Side-chain swaps in a nanobody against a DUF7508 protein

The nanobody covers a mixed surface on its target, a DUF7508 domain-containing protein from the TACK group: a loop near the N-terminus, strands bearing hydrophobic side chains, and a helical face rich in aspartate.

Target sequence: MLNRDNTWSDWLDFNEETISKIPQSAGVYMMHASMKILFIGGSENIKKSIQEKEKEPCISKATRVRYMQTGSYEQVSEDLIKDYQDRHEGNIPQCMSVG

Starting nanobody: QVQLVESGGGLVQAGGSLRLSCAASGRDSSIKSAGWFRQAQGKEREFVATIWLKYGIKYYTNSVKGRFTISRDDATNTVYLQMNSLKPEDTAIYYCAAGESGFFFLLDPGGTFNYWGQGTQVTVSS

Co-folded model of the target and the binder:
Amino acid sequence: MLNRDNTWSDWLDFNEETISKIPQSAGVYMMHASMKILFIGGSENIKKSIQEKEKEPCISKATRVRYMQTGSYEQVSEDLIKDYQDRHEGNIPQCMSVG
Amino acid sequence: QVQLVESGGGLVQAGGSLRLSCAASGRDSSIKSAGWFRQAQGKEREFVATIWLKYGIKYYTNSVKGRFTISRDDATNTVYLQMNSLKPEDTAIYYCAAGESGFFFLLDPGGTFNYWGQGTQVTVSS
């Protein structure tokens, strides 16, 4: 029953302890530092995806992570990115541009 | 333009329940989110709950998790806040809000919402 309660987690510390508790499920997640969103992602396994992204130099600077379990992760992540762009002059989150 | 009208406030005993309604008049396809805020006497307005209308994705402030539920009825263009297990500290003026982003209320809730209702008083007596 993937979307019955469709609720975001709190902003959690972005560290190994937190990541170990993230469910191995489909969903979306985002990371920020100093209240600036750095990355928005969706995956069939958010725990694994977050573990891989943590290793990237840009994303490793994030201090907070939050996630939401959903089977609709592709559409939800696309719309989250679109909403970010609508509020940031068309720019995508800093760590989603390779550079 | 969108006008928001809250209803359902009132006086209730601790442990009781209330259901707030927020009816939107006018149609604006740019509206993506709705939410509830509250302001207790002498305090700043604080975030309570929000819903991303397209997906039904919700977020709640910590003090109401497990007690309050935000929902919507697309047929009547109405958003609800079901408030259960009410406590005296829930006493406040409750405001409905609507915004053009499903996302940014999570980082800057005060700046995310474009439309606001006039508020409805909720008083929880011990």

All structures and binding effects here are model predictions, and experiments might show something different. Numbering runs sequentially along each chain, without an antibody scheme. Swapped residues belong to the binder, and the partners they touch belong to the target. Each variant is built on and compared with the incumbent, the best design so far.

1. Problem: K58 in CDR2 pairs its backbone with N6 and W8, while L106 in CDR3 rests on W8 and R66. Is K58→T with L106→F deleterious to binding? Solution: No, the pair is predicted to be advantageous, and both swaps enter the incumbent. T58 keeps the pairing and adds hydrogen bonds to T7, while F106 only grazes M35. Binder Y59 gains a hydrogen bond to D10, and binder D108 a salt bridge to R87. These polar links may explain the gain, though neither swap is isolated.

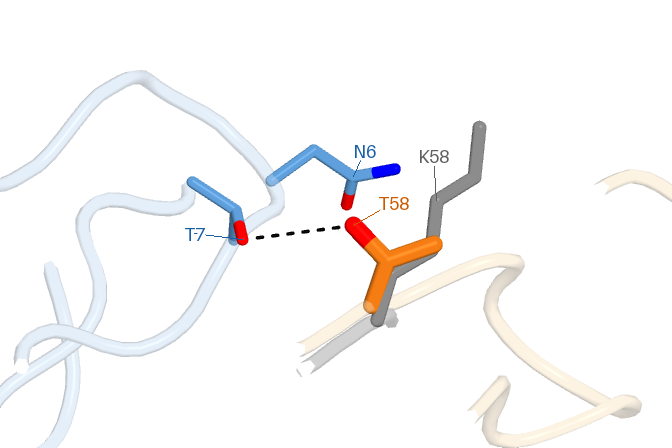
K58→T beside target N6 and T7, with the old side chain gray, the new one orange and target residues blue. The close-ups each come from a single predicted structure, whose polar contacts are dashed; only those that persist from model to model count as bonds in the text.

2. Problem: T58 holds N6, T7 and W8, and D108 in CDR3 pairs with R87. What do T58→Q and D108→A do to affinity? Solution: They reduce predicted affinity, so the incumbent stays. Q58 retains only the N6 backbone link, and A108 loses the salt bridge. Either loss could be responsible.

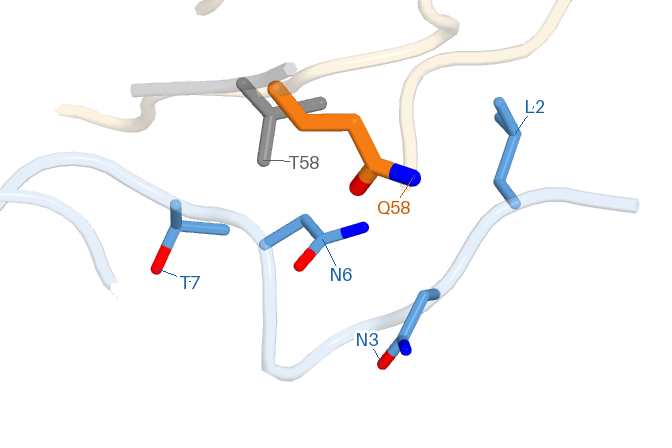
T58→Q with target L2, N3, N6 and T7.

3. Problem: Y59 in CDR2 lies against W8 and D10, hydrogen-bonding to the latter. Should Y59→I be avoided? Solution: Yes, modelled binding drops, and tyrosine stays. I59 finds no lasting contact, probably because it lacks both the ring's reach and the hydroxyl.

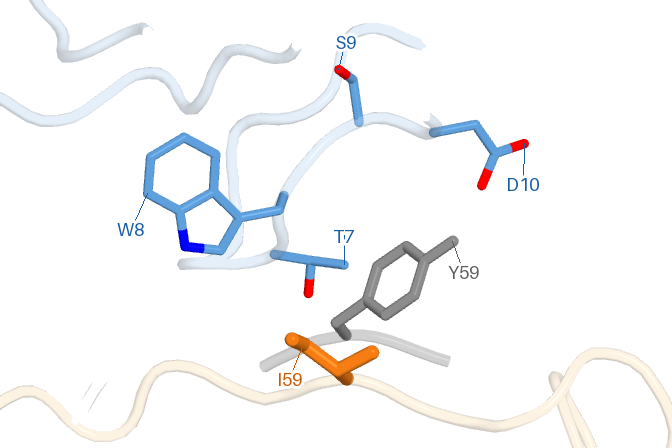
Y59→I with target T7, W8, S9 and D10.

4. Problem: T58 bonds to the target's N-terminal loop, while T112 in CDR3 brushes R87. Are T58→I and T112→G a help, a hindrance, or neither? Solution: A predicted hindrance, and neither is kept. I58 loses the bonds to T7 and W8, while G112 still brushes R87. Isoleucine is branched like threonine but has no hydroxyl, which plausibly matters, although glycine may also loosen CDR3.

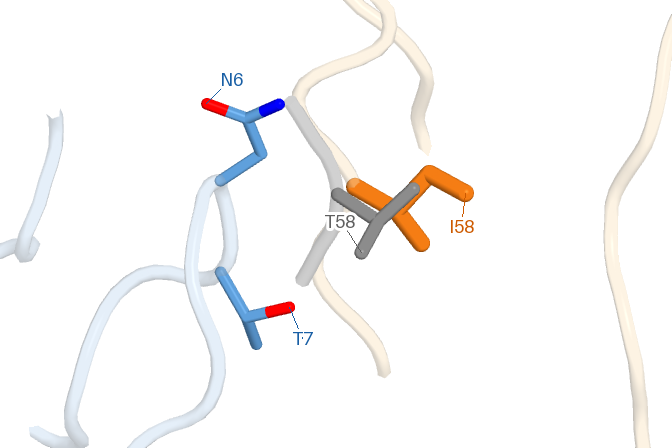
T58→I with target N6 and T7.

5. Problem: T112 makes only glancing contact with R87. Should we expect T112→A to leave binding intact, or change it? Solution: Computed binding stays about the same, and the incumbent stands. A112 skims R87 too, suggesting that threonine's hydroxyl contributes little here.

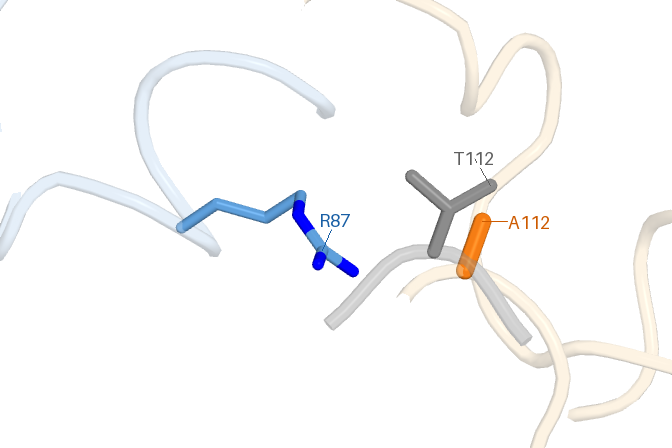
T112→A with target R87.

6. Problem: Y55 in CDR2 lies on Q75, V76 and D79, hydrogen-bonding to Q75 and D79. L107 in CDR3 nestles against W11, H32, M35 and I37. How should we rate Y55→G with L107→R? Solution: Very harmful, by prediction, and both are discarded. The variant cannot be placed reliably on the target, so its contacts are unknown. Removing a ring and bringing charge to a largely hydrophobic patch could each be costly.

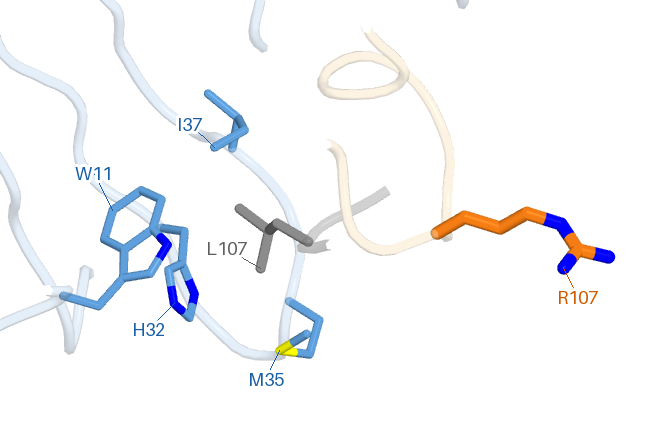
L107→R with target W11, H32, M35 and I37, the variant laid onto the earlier design's pose.

7. Problem: G102 in CDR3 hydrogen-bonds to D83 through its backbone. Is G102→V deleterious? Solution: No, it is computed to be advantageous and joins the incumbent. V102 keeps the bond and adds packing against D83. Valine probably fills space beside the helix and may also stiffen the loop.

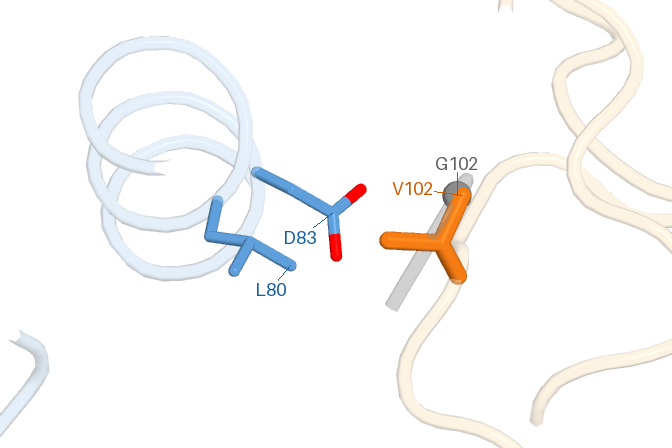
G102→V with target L80 and D83.

8. Problem: V102 now bonds to and leans on D83. What does V102→T do to affinity? Solution: It reduces expected affinity, so valine remains. T102 still touches D83 but loses the backbone bond, and binder F103 slips off D83 and Y84. Since valine and threonine have similar shapes, the added polarity seems to unsettle this stretch.

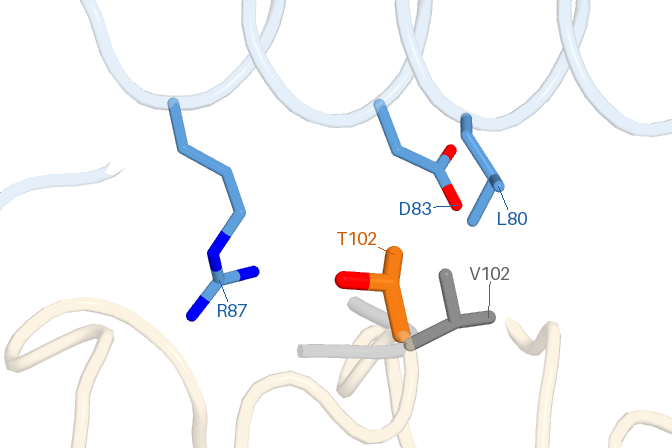
V102→T with target L80, D83 and R87.

9. Problem: Y59 contacts W8 and D10, while F103 in CDR3 sits among M30, L80, D83 and Y84. Should Y59→R with F103→Y be avoided? Solution: Yes, predicted binding drops sharply, and the incumbent holds. R59 lands near the like-charged R66, and Y103 trades its former partners for R87. Charge repulsion and the cost of burying a hydroxyl are both plausible causes.

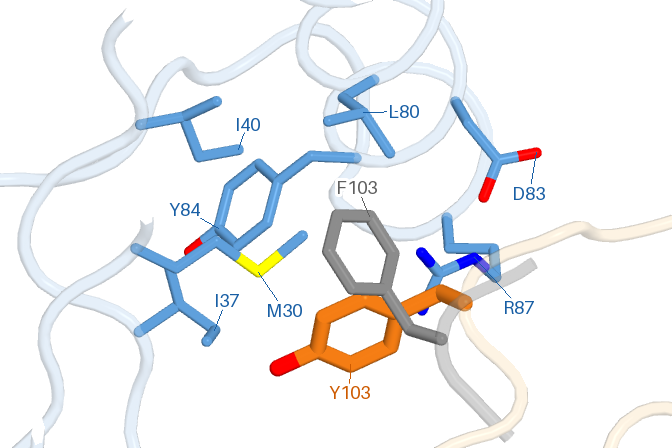
F103→Y with target residues including M30, L80, D83, Y84 and R87.

10. Problem: Y55 grips Q75, V76 and D79, and V102 meets D83. What is the verdict on Y55→R with V102→I: help, hindrance, or neither? Solution: A hindrance in the model, so neither carries forward. R55 forms a salt bridge with D79 but gives up V76 and the hydrogen bond to Q75. I102 keeps D83 and reaches L80. The missing ring is a likely cause, though isoleucine may share the blame.

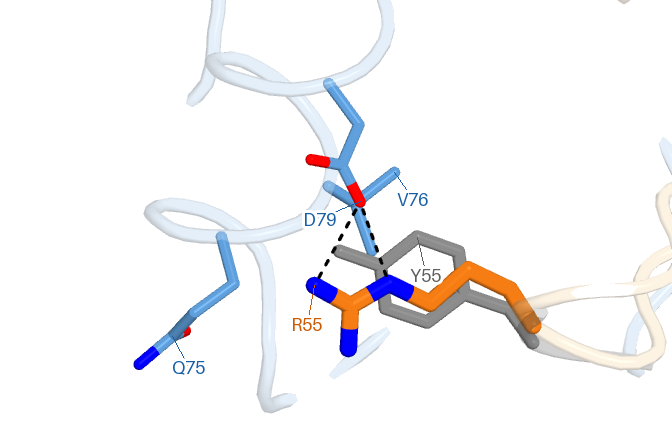
Y55→R with target Q75, V76 and D79.

11. Problem: Y55 lies along the helix from Q75 to D79, and its CDR2 neighbor I57 touches W8, M68 and V76. Should Y55→V with I57→N leave binding intact, or change it? Solution: The predicted change is much for the worse, and both are dropped. No dependable binding arrangement emerges. Stripping packing surface from two nearby positions may undermine CDR2's hold.

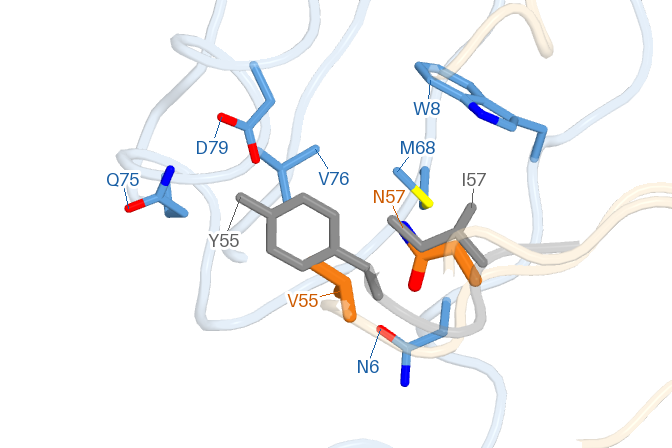
Y55→V and I57→N with target N6, W8, M68, Q75, V76 and D79.

12. Problem: I57 rests on W8, M68 and V76, while T112 now has no regular partner. How do I57→S and T112→D rate? Solution: Beneficial, by prediction, and this variant becomes the incumbent. S57 keeps M68 and hydrogen-bonds to N6, D112 forms a salt bridge with R87, and binder F105 picks up W11 and H32. The new contacts apparently outweigh the lost ones, but the credit cannot be divided between the swaps.

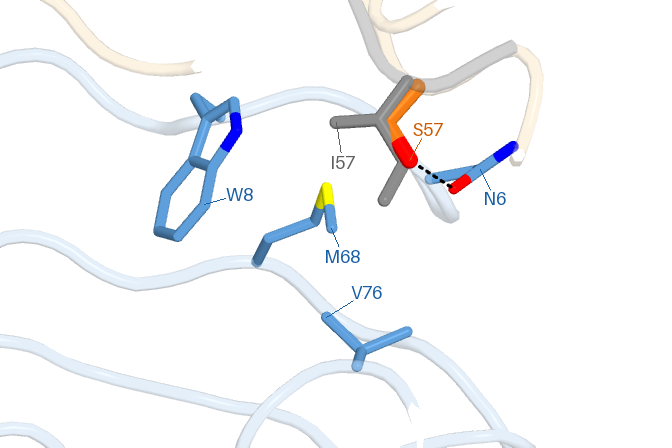
I57→S with target N6, W8, M68 and V76.

13. Problem: Y59 spans W8, S9 and D10, while S101 in CDR3 hydrogen-bonds to D83 and touches R87. Is Y59→I with S101→G deleterious? Solution: Yes, deleterious to modelled binding, so the incumbent stays. I59 reaches only W8, G101 hardly meets D83, and binder F105 loses W11, H32 and M35. Given variant 3, losing the tyrosine could be explanation enough.

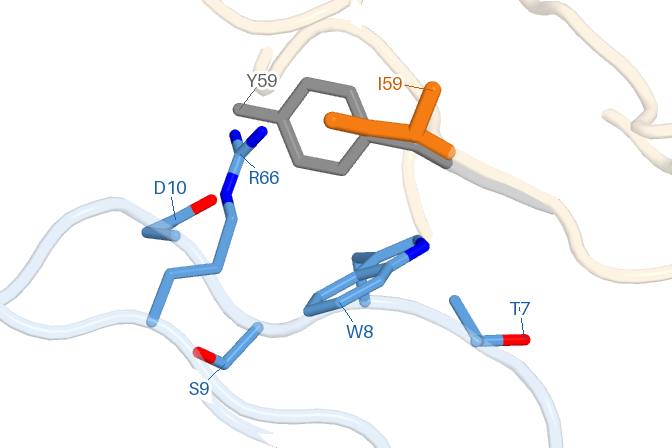
Y59→I with target T7, W8, S9, D10 and R66.

14. Problem: Y59 covers W8 through D10, while F104 in CDR3 just skims W11 and R66. What do Y59→I and F104→I do to affinity? Solution: They lower computed affinity and are set aside. I104 gains packing on W8 and a backbone hydrogen bond to R66, but I59 again lets go of S9 and D10. The added contacts seem unable to make up for the tyrosine.

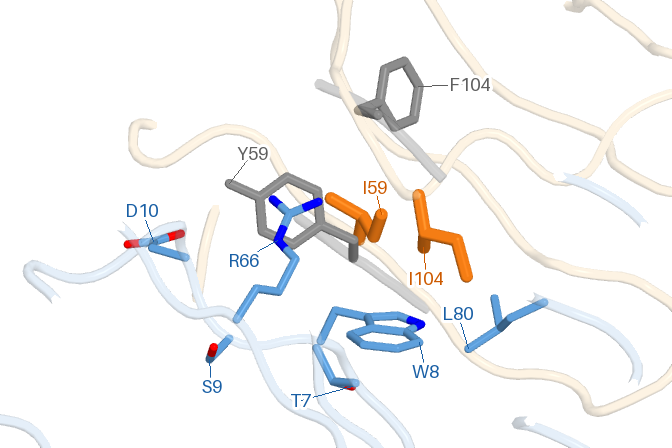
Y59→I and F104→I with target T7, W8, S9, D10, R66 and L80.

15. Problem: F104 lightly touches W11 and R66, whereas F105 spreads over W11, H32, M35, K36 and I37. Should F104→H with F105→P be avoided? Solution: Not necessarily; the pair is predicted to be neutral, and the incumbent is retained. Neither new residue keeps a stable contact, and binder D112 loses its bridge to R87. The contacts do not explain why this costs so little.

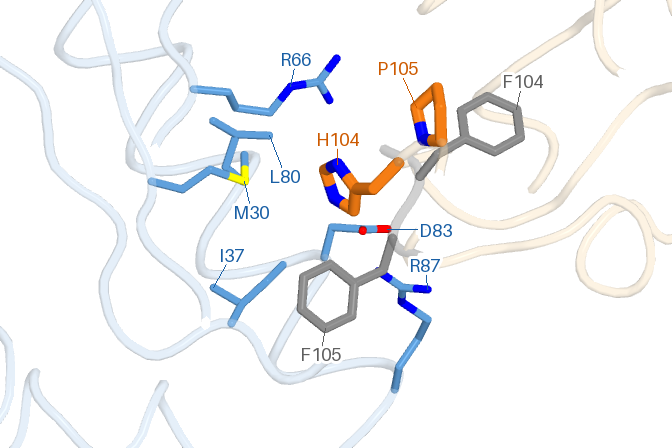
F104→H and F105→P with target M30, I37, R66, L80, D83 and R87, the old binder laid onto the new pose.

16. Problem: S101 hydrogen-bonds to D83 and leans on R87. Is S101→K a help, a hindrance, or neither? Solution: Neither, really, in the prediction, so serine stays. K101 keeps R87 but loses the D83 bond, and binder K32 loses its salt bridge to D83. A new backbone bond from binder V102 to R87, and packing of binder F104 against M30 and L80, may compensate.

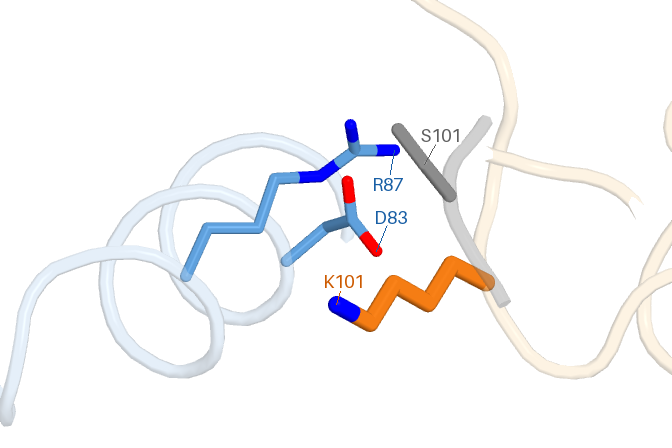
S101→K with target D83 and R87.

The best design overall is variant 12, which carries I57→S, K58→T, G102→V, L106→F and T112→D. It is predicted to bind far better than the starting nanobody, through a confidently modelled interface.

Final sequence: QVQLVESGGGLVQAGGSLRLSCAASGRDSSIKSAGWFRQAQGKEREFVATIWLKYGSTYYTNSVKGRFTISRDDATNTVYLQMNSLKPEDTAIYYCAAGESVFFFFLDPGGDFNYWGQGTQVTVSS

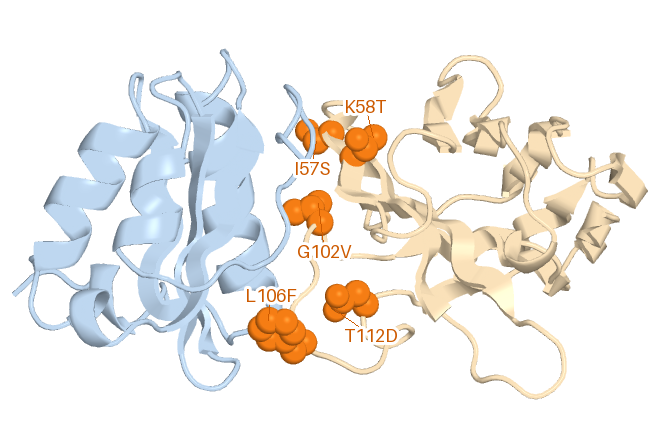
The whole final complex, with the target pale blue, the binder pale orange and side chains that differ from the start as orange spheres.

What, then, does this target want from a binder? In CDR2, the predictions favor tyrosines at 55 and 59, each combining packing with hydrogen bonding, one at the target's helix and the other at its N-terminal loop. Between them, small hydroxyl-bearing residues at 57 and 58 appear to suit target N6 and T7. In CDR3, they favor a compact nonpolar valine at 102, phenylalanine at 103 against target M30 and L80, and aspartate at 112 facing target R87. Of these preferences, only those at 59 and 102 rest on single swaps. Binder K32 and K54 complement the helix's aspartates and binder W52 lies against it, though none of them is varied.

The predictions tolerate some change at binder positions 101, 104, 105 and 112. They disfavor isoleucine at 59 and threonine at 102, along with the combinations that remove Y55 or T58. The largest predicted losses come from paired swaps that shrink Y55 while making a hydrophobic contact residue polar or charged, or that put arginine near target R66 while adding a hydroxyl to binder F103.